# Shaping a nanobody against a PPC domain-containing protein

The target is a PPC domain-containing protein from the Terrabacteria group.

Target sequence: MEYSTIDGTHYLRVAKGESVPQAIIELCRREHVGAAQITGIGACSEATISTWIAERADFTDHTVNGTLEMVALTGNITRNAEGEPHLHAHAVFSYLDAAGRPALIAGHVKDITIGYTGEIVIRPAGETIGRKWDDAAGIDVWDLPHSTTVDLR

Starting nanobody, numbered sequentially rather than by an antibody scheme: QVQLVETGGGLVQPGGSLRLSCAASGFTSRIFLTGWARQVPGKGLEWVSYIFRNGDKWYQDSVKGRFTISRDNAKSTVYLQMNSLKPEDTAVYYCATKTGIGDYLDLETSWGQGTQVTVSS

Here is the predicted structure of the unmutated complex.
Amino acid sequence: MEYSTIDGTHYLRVAKGESVPQAIIELCRREHVGAAQITGIGACSEATISTWIAERADFTDHTVNGTLEMVALTGNITRNAEGEPHLHAHAVFSYLDAAGRPALIAGHVKDITIGYTGEIVIRPAGETIGRKWDDAAGIDVWDLPHSTTVDLR
Amino acid sequence: QVQLVETGGGLVQPGGSLRLSCAASGFTSRIFLTGWARQVPGKGLEWVSYIFRNGDKWYQDSVKGRFTISRDNAKSTVYLQMNSLKPEDTAVYYCATKTGIGDYLDLETSWGQGTQVTVSS
């Protein structure tokens, strides 16, 4: 991978055969990113998304191989309870199916392997956003510093 | 660790009703969902119904409209009301939880001891 920092924004080029999540996390570790916005595009050889399967009461990975356009990657960086960078990202991929027809998949990203180039922008917040357990949602959510709470009715 | 105790199984005639109870204890703060899976004789384990922490519910198609899942937060107990029971509902019913153990996609399952439900003439 290769990156430059310009006016506090990181521009990341992910090379053929490299993992997009792994490259983002490595950059965030090196640059001490505590919170960020992530956007990107690219061409991929493999994408793995995770989907809730109700009949299994669990998440199941779904992997597509081939020539994929990463039409959109969007996400954020936070710090987990161990203080490590945590990527939460969703993406959209286009490809040709076995019959040569255009197809799309989209969802929560587990991994993305670049087949040509990945072009990722990382916009740091200048502070750290953590994660905390939310009793109402039953999941970890953002732990916002200096937060304002508004009741939307 | 989450501990689960089921009650309410038994023998009932077709068309009858039973109410299963599942009391949870231990580290319940990270429970993502609680529900019921059943072991049908000669078949695999299948999920019947579960309730998410946020109150959303899921039912298997074969029980939809006959079974109702509910939760009493004060008692840390989940109930399965089983109406219009059929011989095909005969199974060992296990209470189970899915608990977050890191990333919200990483779930650990805890199981109860099981309770027998028998629907027979």

All structures and outcomes here are computed rather than measured, so real binding may differ.

## CDR1 and CDR3 around the target's Trp133

Step 1 puts phenylalanine in place of Ser29, a CDR1 residue with a backbone hydrogen bond to the target's Trp133. Is this variant predicted to bind less well than the starting design?

Result: Yes, far less well. The model finds no convincing way to seat the binder, perhaps because a bulky ring fits poorly in this loop. The starting design remains the baseline, the design that the next replacement builds on.

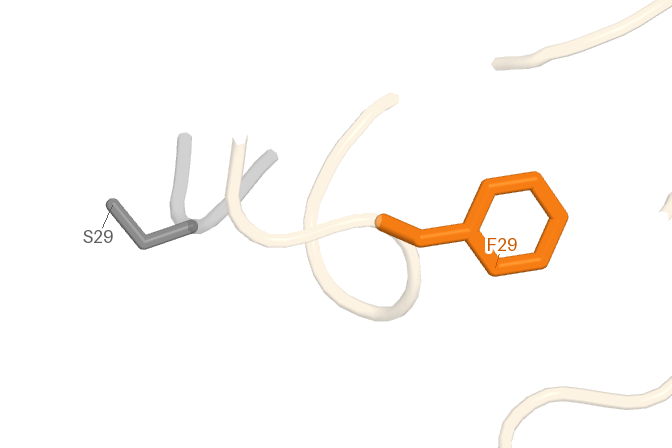
Phenylalanine in place of Ser29, laid onto the earlier pose, with the old side chain gray and the new one orange; target residues, blue in other close-ups, are too distant to appear. Each close-up shows one of several predicted models, with close polar atoms joined by dashes; the text counts only contacts that most of the models share.

Step 2 puts arginine in place of Gly100, which sits in CDR3 and has no consistent target contact. Is that a predicted gain, a loss or neutral for binding?

Result: A gain, and the new baseline. Arg100 rests against the target's Trp133 and Ile139 and hydrogen-bonds to the backbone of its Gly138. Covering this surface probably outweighs the contacts that the binder's Phe32 and Tyr50 give up.

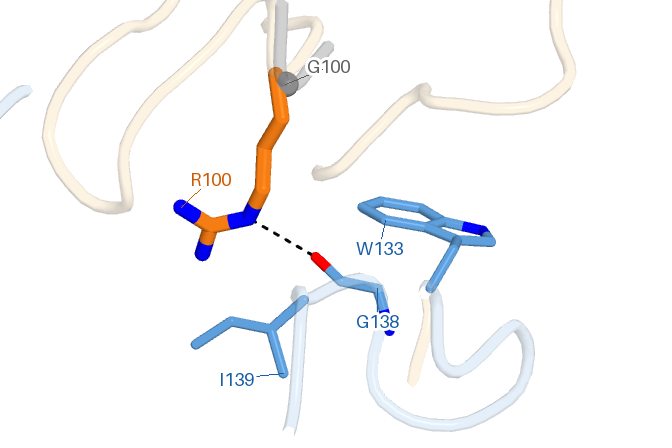
Arginine in place of Gly100, with the target's Trp133, Gly138 and Ile139.

Step 3 tries lysine in place of Arg100, alanine in place of Gly102 and threonine in place of Leu105, all in CDR3. Arg100 holds the contacts just described, Gly102 grazes the target's Asp140, and Leu105 meets its Ser50, Phe59, His108 and Lys110. Does the modelled association become less stable?

Result: No, stability is about the same, and the baseline stands. Lys100 keeps only the target's Trp133, and Ala102 finds no regular partner. The target's Lys110 gains a hydrogen bond with the binder's Thr105 and salt bridges with its Asp103 and Asp106, which may offset the losses.

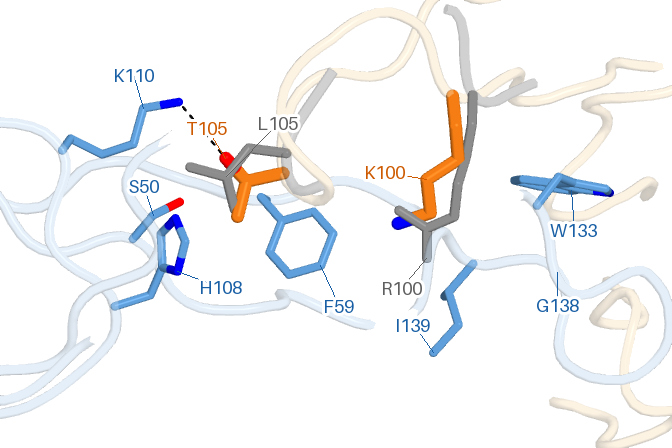
Threonine in place of Leu105 and lysine in place of Arg100, with the target's Phe59, Lys110 and Trp133.

Step 4 puts lysine in place of Arg30, tyrosine in place of Asn54 and phenylalanine in place of Arg100. Both arginines lie against the target's Trp133, with CDR1's Arg30 also forming a salt bridge to its Asp140, while CDR2's Asn54 skims its Ala136 and Ala137. Is this variant worth synthesizing for tighter binding?

Result: No, it is predicted to bind worse. Tyr54 hydrogen-bonds to the target's backbone and Phe100 meets its Phe59 and Ile139, but Lys30 lacks the salt bridge. That loss may contribute, though the replacements cannot be judged separately.

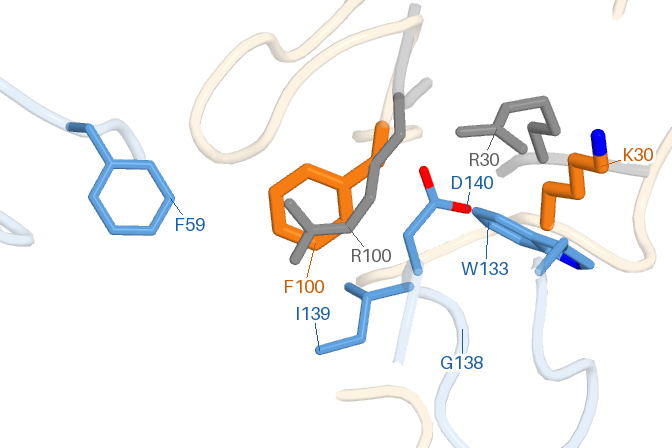
Phenylalanine in place of Arg100 and lysine in place of Arg30, with the target's Phe59, Trp133, Ile139 and Asp140.

Step 5 tries leucine in place of Arg100, which still touches the target's Trp133, Gly138 and Ile139. What does that do to predicted affinity?

Result: It raises it, and Leu100 joins the baseline. Leucine gives up the hydrogen bond but stays against Trp133 and Ile139, while the binder's Phe32 now reaches the target's Phe59 and Ile139. Nonpolar packing seems to matter more here than that bond.

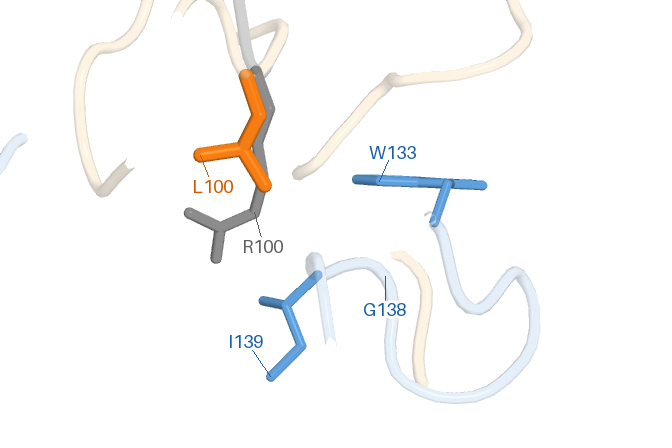
Leucine in place of Arg100, with the target's Trp133, Gly138 and Ile139.

## The binder's loops along the target's strands

Step 6 puts tyrosine in place of Ser29, methionine in place of Arg30 and isoleucine in place of Leu107. Ser29 now has no lasting contact, Arg30 engages the target's Trp133 and Asp140, and CDR3's Leu107 lies against its Trp52 and Phe59. Does predicted binding go down?

Result: Yes, it drops sharply. Tyr29 only brushes Trp133, Met30 keeps that ring but cannot form a salt bridge, and Ile107 loses the target's Trp52. Any of these could contribute, and none is kept.

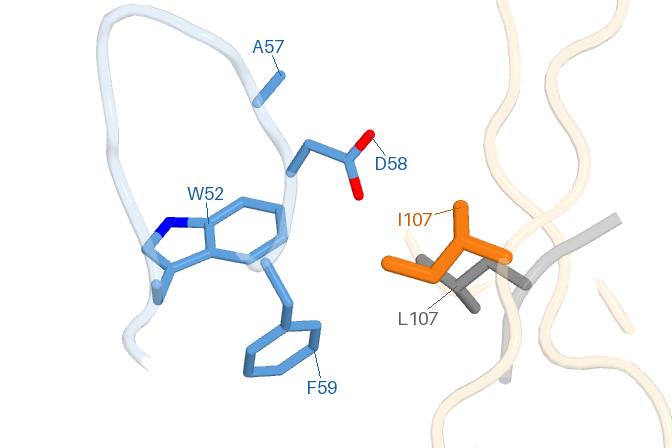
Isoleucine in place of Leu107, with the target's Trp52, Ala57, Asp58 and Phe59.

Step 7 tries tyrosine in place of Asn54, proline in place of Gly102 and phenylalanine in place of Tyr104. Asn54 rests on the target's Ala137, Gly102 grazes its Asp140, and CDR3's Tyr104 leans on its His108. Is the variant expected to bind less well than the baseline?

Result: Yes, far less well. Tyr54 and Pro102 keep the old contacts, but Phe104 leaves His108 and scarcely reaches the target's Lys110. The missing hydroxyl or a loop stiffened by proline could be responsible.

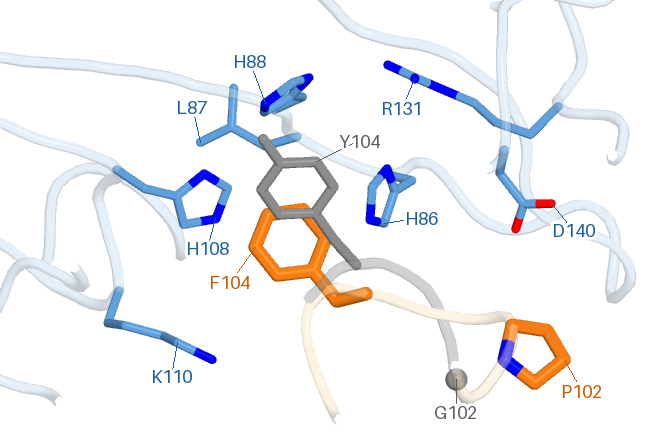
Phenylalanine in place of Tyr104 and proline in place of Gly102, with the target's His108, Lys110 and Asp140.

Step 8 puts isoleucine in place of Leu100, which sits against the target's Trp133 and Ile139. Does the model call this a gain, a loss or neutral?

Result: Neutral, so leucine stays. Ile100 touches the same residues, suggesting that this nonpolar patch accepts either branching pattern.

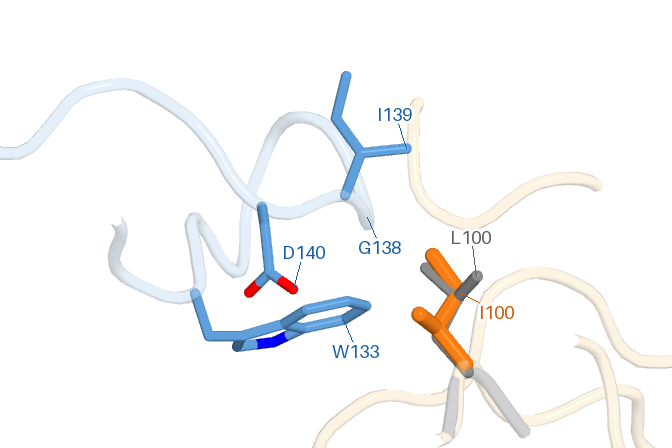
Isoleucine in place of Leu100, with the target's Trp133 and Ile139.

Step 9 tries alanine in place of Ile31, a CDR1 residue in only glancing contact with the target's Trp133. Does that make the predicted association less stable?

Result: Yes, it becomes less stable. Ala31 has no persistent contact, and the binder's Arg30 and Asn54 lose the target's Asp140 and Ala137, respectively. Isoleucine may support the loops that position these residues, and it stays.

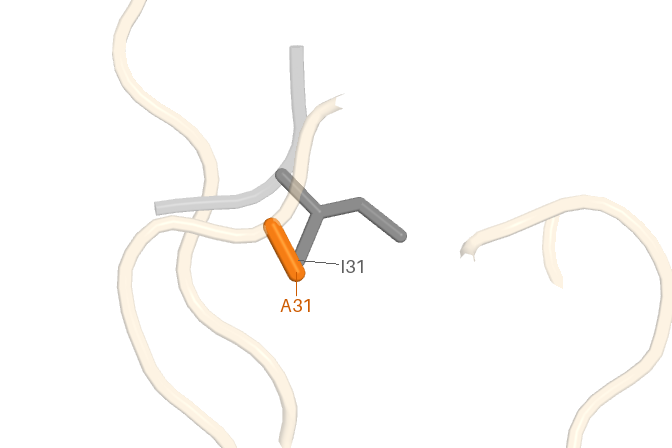
Alanine in place of Ile31, with no target residue near enough to draw.

Step 10 puts serine in place of Tyr50, aspartate in place of Asn54 and tryptophan in place of Tyr104. CDR2's Tyr50 nestles against the target's Trp52, Ala54 and Ala57 and hydrogen-bonds to the Ala54 backbone; the other two touch its Ala137 and His108. Would this variant be worth making for tighter binding?

Result: No, it is expected to bind far worse. No reliable bound arrangement emerges, so contacts cannot explain the drop, though serine is probably too small to do tyrosine's packing.

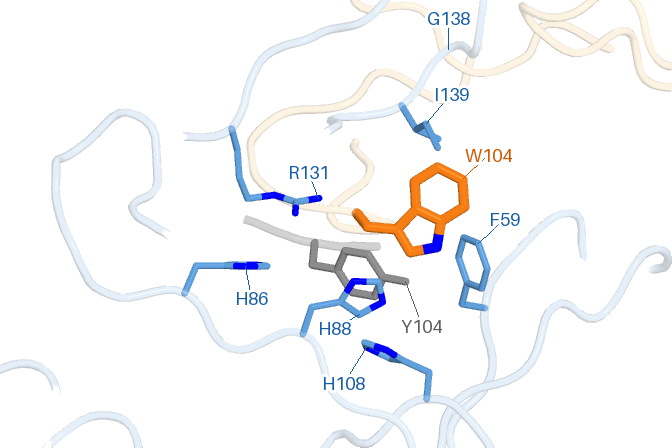
Tryptophan in place of Tyr104, laid onto the earlier pose, with the target's Phe59, His86 and His108.

Step 11 tries proline in place of Leu105, which now lies against the target's Phe59 and His108. What happens to computed affinity?

Result: It is essentially unchanged, and leucine stays. Pro105 keeps the same partners, and the binder's Tyr104 picks up the target's Ile139. A compact nonpolar ring appears sufficient in this version of the loop.

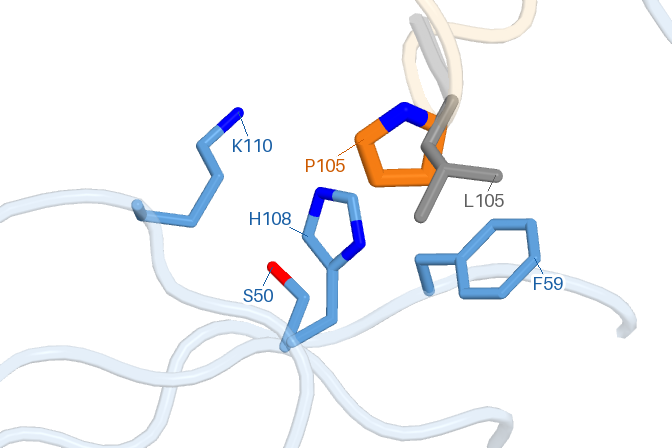
Proline in place of Leu105, with the target's Ser50, Phe59, His108 and Lys110.

Step 12 puts asparagine in place of Arg30, the partner of the target's Trp133 and Asp140. With this replacement alone, does modelled binding fall?

Result: Yes, it drops. Asn30 hardly reaches Trp133 and has no salt bridge, and the binder's Tyr50 loses its packing against the target's Ala54. Arginine probably supplies both reach and charge, which fits the lysine and methionine variants too.

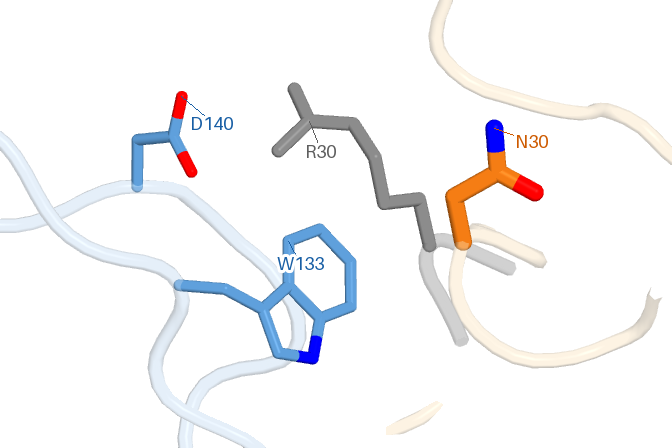
Asparagine in place of Arg30, with the target's Trp133 and Asp140.

## Around the target's His108 and Lys110

Step 13 tries arginine in place of Tyr104, whose ring leans on the target's His108. Is this variant predicted to bind less well than the baseline?

Result: No, about as well, and the baseline is unchanged. Arg104 loses the His108 packing and brings a positive charge near the target's positive Lys110. The contacts do not explain why this is tolerated.

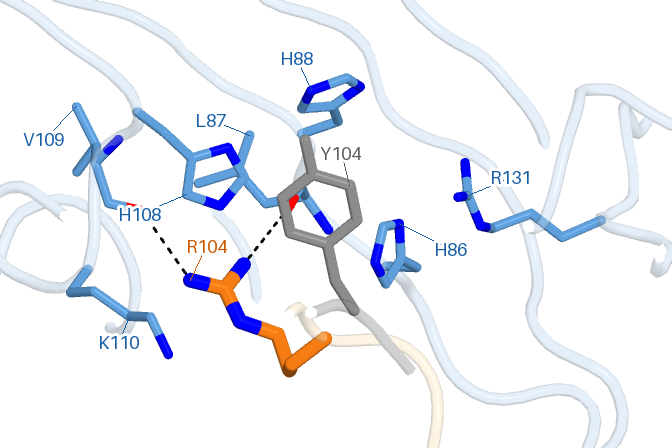
Arginine in place of Tyr104, with the target's His86, His108 and Lys110.

Step 14 puts glycine in place of Arg53, arginine in place of Leu100 and aspartate in place of Tyr104. CDR2's Arg53 has a salt bridge to the target's Asp135 and touches its Gly138, Leu100 covers its Trp133 and Ile139, and Tyr104 meets its His108. Is the prediction a gain, a loss or neutral?

Result: A gain, and all three enter the baseline. Gly53 makes only faint contact and Arg100 keeps just Trp133, but Asp104 hydrogen-bonds to His108 and forms a salt bridge with the target's Lys110. That charge pairing is a plausible reason, although no variant isolates it.

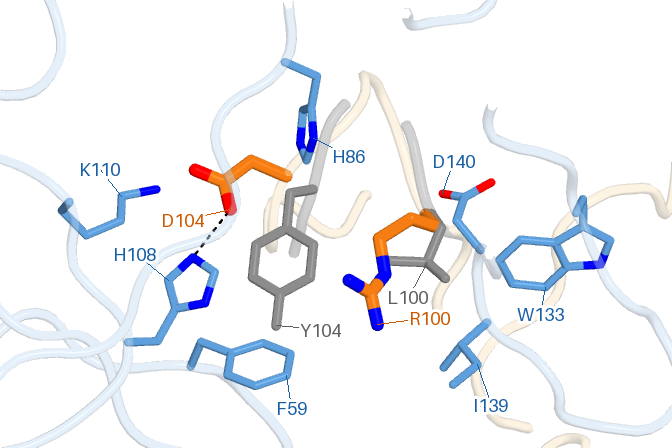
Aspartate in place of Tyr104 and arginine in place of Leu100, with the target's His108, Lys110 and Trp133.

Step 15 tries glutamine in place of Tyr50, aspartate in place of Gly53 and tyrosine in place of Asp104. Tyr50 engages the target's Trp52, Ala54 and Ala57, Gly53 skirts its Asp135 loop, and Asp104 holds its His108 and Lys110. Is the computed association less stable?

Result: Yes, far less stable, with no dependable placement of the binder. Possible causes include removing the Tyr50 ring, setting an acid near the target's Asp135 and undoing the pairing with Lys110.

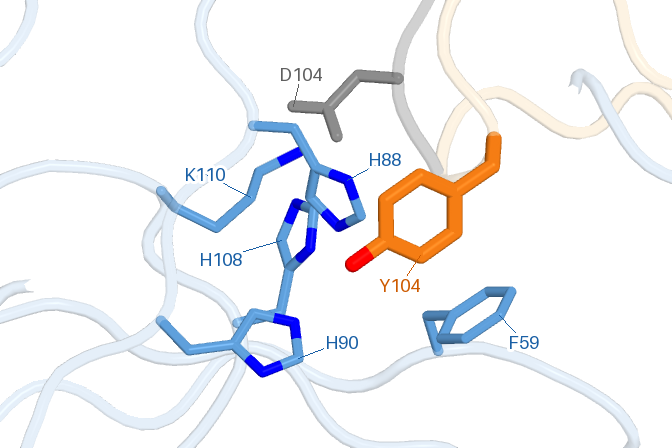
Tyrosine in place of Asp104, laid onto the earlier pose, with the target's Phe59, His108 and Lys110.

## Around the target's Asp58 and Phe59

Step 16 puts tyrosine in place of Leu105, still against the target's Phe59 and His108. Is this one worth synthesizing for higher affinity?

Result: No, the model expects weaker binding. Tyr105 adds the target's Ser50, but the binder's Asp103 and Asp104 lose hydrogen bonds to the target's Asn80, His86 and His108. The larger ring may push its neighbours out of line.

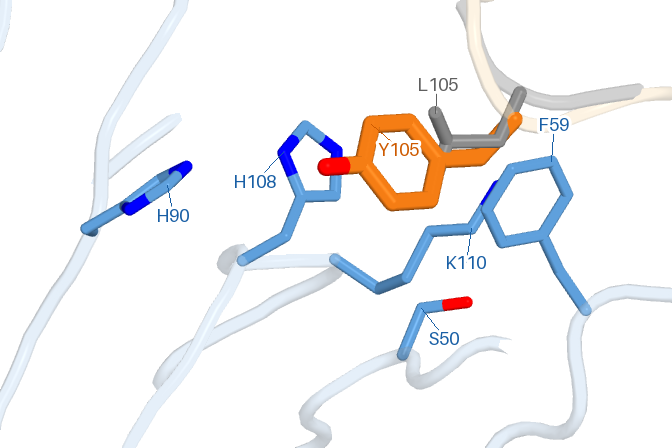
Tyrosine in place of Leu105, with the target's Ser50, Phe59 and His108.

Step 17 tries leucine in place of Ile31, glycine in place of Leu33 and leucine in place of Lys98. In CDR1, Ile31 brushes the target's Trp133 and Gly138, and Leu33 rests on its Trp52. CDR3's Lys98 hydrogen-bonds to the target's Ala57 backbone and forms a salt bridge with its Asp58. What does this do to expected affinity?

Result: It lowers it greatly. Leu31 keeps its light contacts, Gly33 loses Trp52, and Leu98 merely rests on Ala57. The binder's Asp103 and Asp104 also shed hydrogen bonds, so the cost is probably shared between lost packing and lost polar contacts.

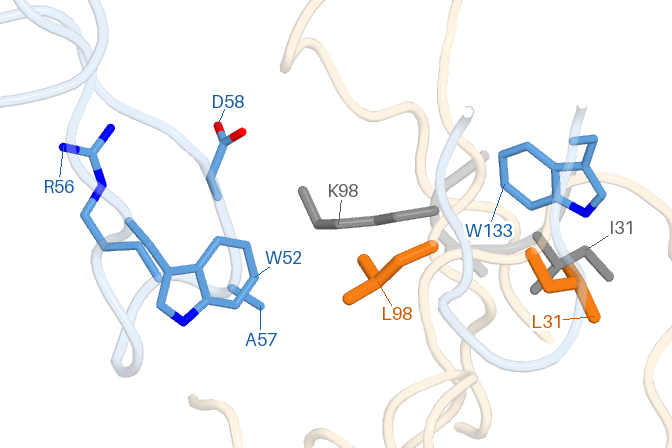
Leucine in place of both Lys98 and Ile31, with the target's Trp52, Ala57, Asp58 and Trp133.

Step 18 again puts proline in place of Leu105, beside the target's Phe59 and His108, now on the baseline carrying Asp104. Does predicted binding go down?

Result: Yes, it drops, and leucine stays. Pro105 keeps those partners and adds the target's Lys110, but Asp104 loses its hydrogen bond to His108. Proline was neutral beside Tyr104, so its rigidity may be costly here because the neighbouring aspartate needs precise placement.

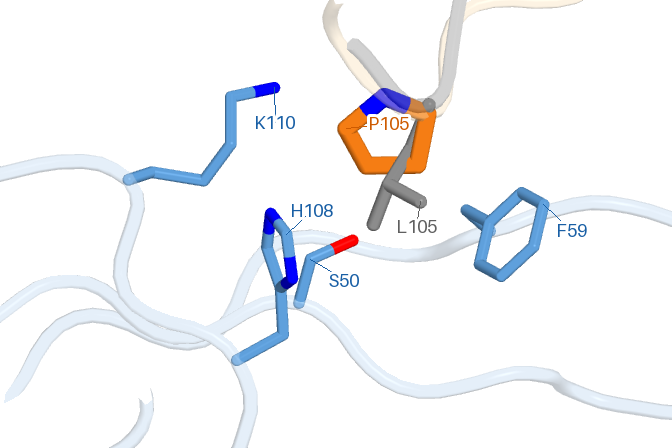
Proline in place of Leu105, with the target's Phe59, His108 and Lys110.

## The whole interface

The best design comes from step 14 and is predicted to bind far better than the start, with a confidently modelled interface. It carries glycine in place of Arg53, arginine in place of Gly100 and aspartate in place of Tyr104.

Final nanobody: QVQLVETGGGLVQPGGSLRLSCAASGFTSRIFLTGWARQVPGKGLEWVSYIFGNGDKWYQDSVKGRFTISRDNAKSTVYLQMNSLKPEDTAVYYCATKTRIGDDLDLETSWGQGTQVTVSS

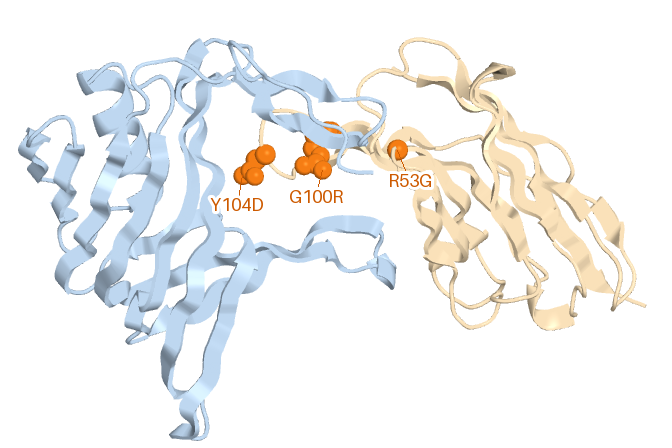
The final complex, with the target pale blue, the binder pale orange and side chains that differ from the start as orange spheres.

The predictions favor a binder that covers the target's Trp52 and Phe59 with aromatic and aliphatic side chains, here Phe32, Leu33, Tyr50, Phe52, Leu105 and Leu107, while the binder's Trp47 and Trp58 lie along the adjoining helix. They also favor a side chain at binder position 100 that reaches the target's Trp133. Arginine serves, though leucine does better in a direct comparison and isoleucine matches leucine.

Around that packing, the modelled interface pairs opposite charges: the binder's Arg30 with the target's Asp140, its Lys98 with the target's Asp58, and its Asp104 and Asp106 with the target's Lys110. The binder's Asp103 adds hydrogen bonds to the target's Asn80 and His86.

In the binder, the predictions argue against a bulky ring at position 29, shorter residues at 30 and 31, and tyrosine or proline at 105 once Asp104 is present. Replacing Leu33, Tyr50 or Lys98 also looks risky, although that evidence comes only from combined replacements.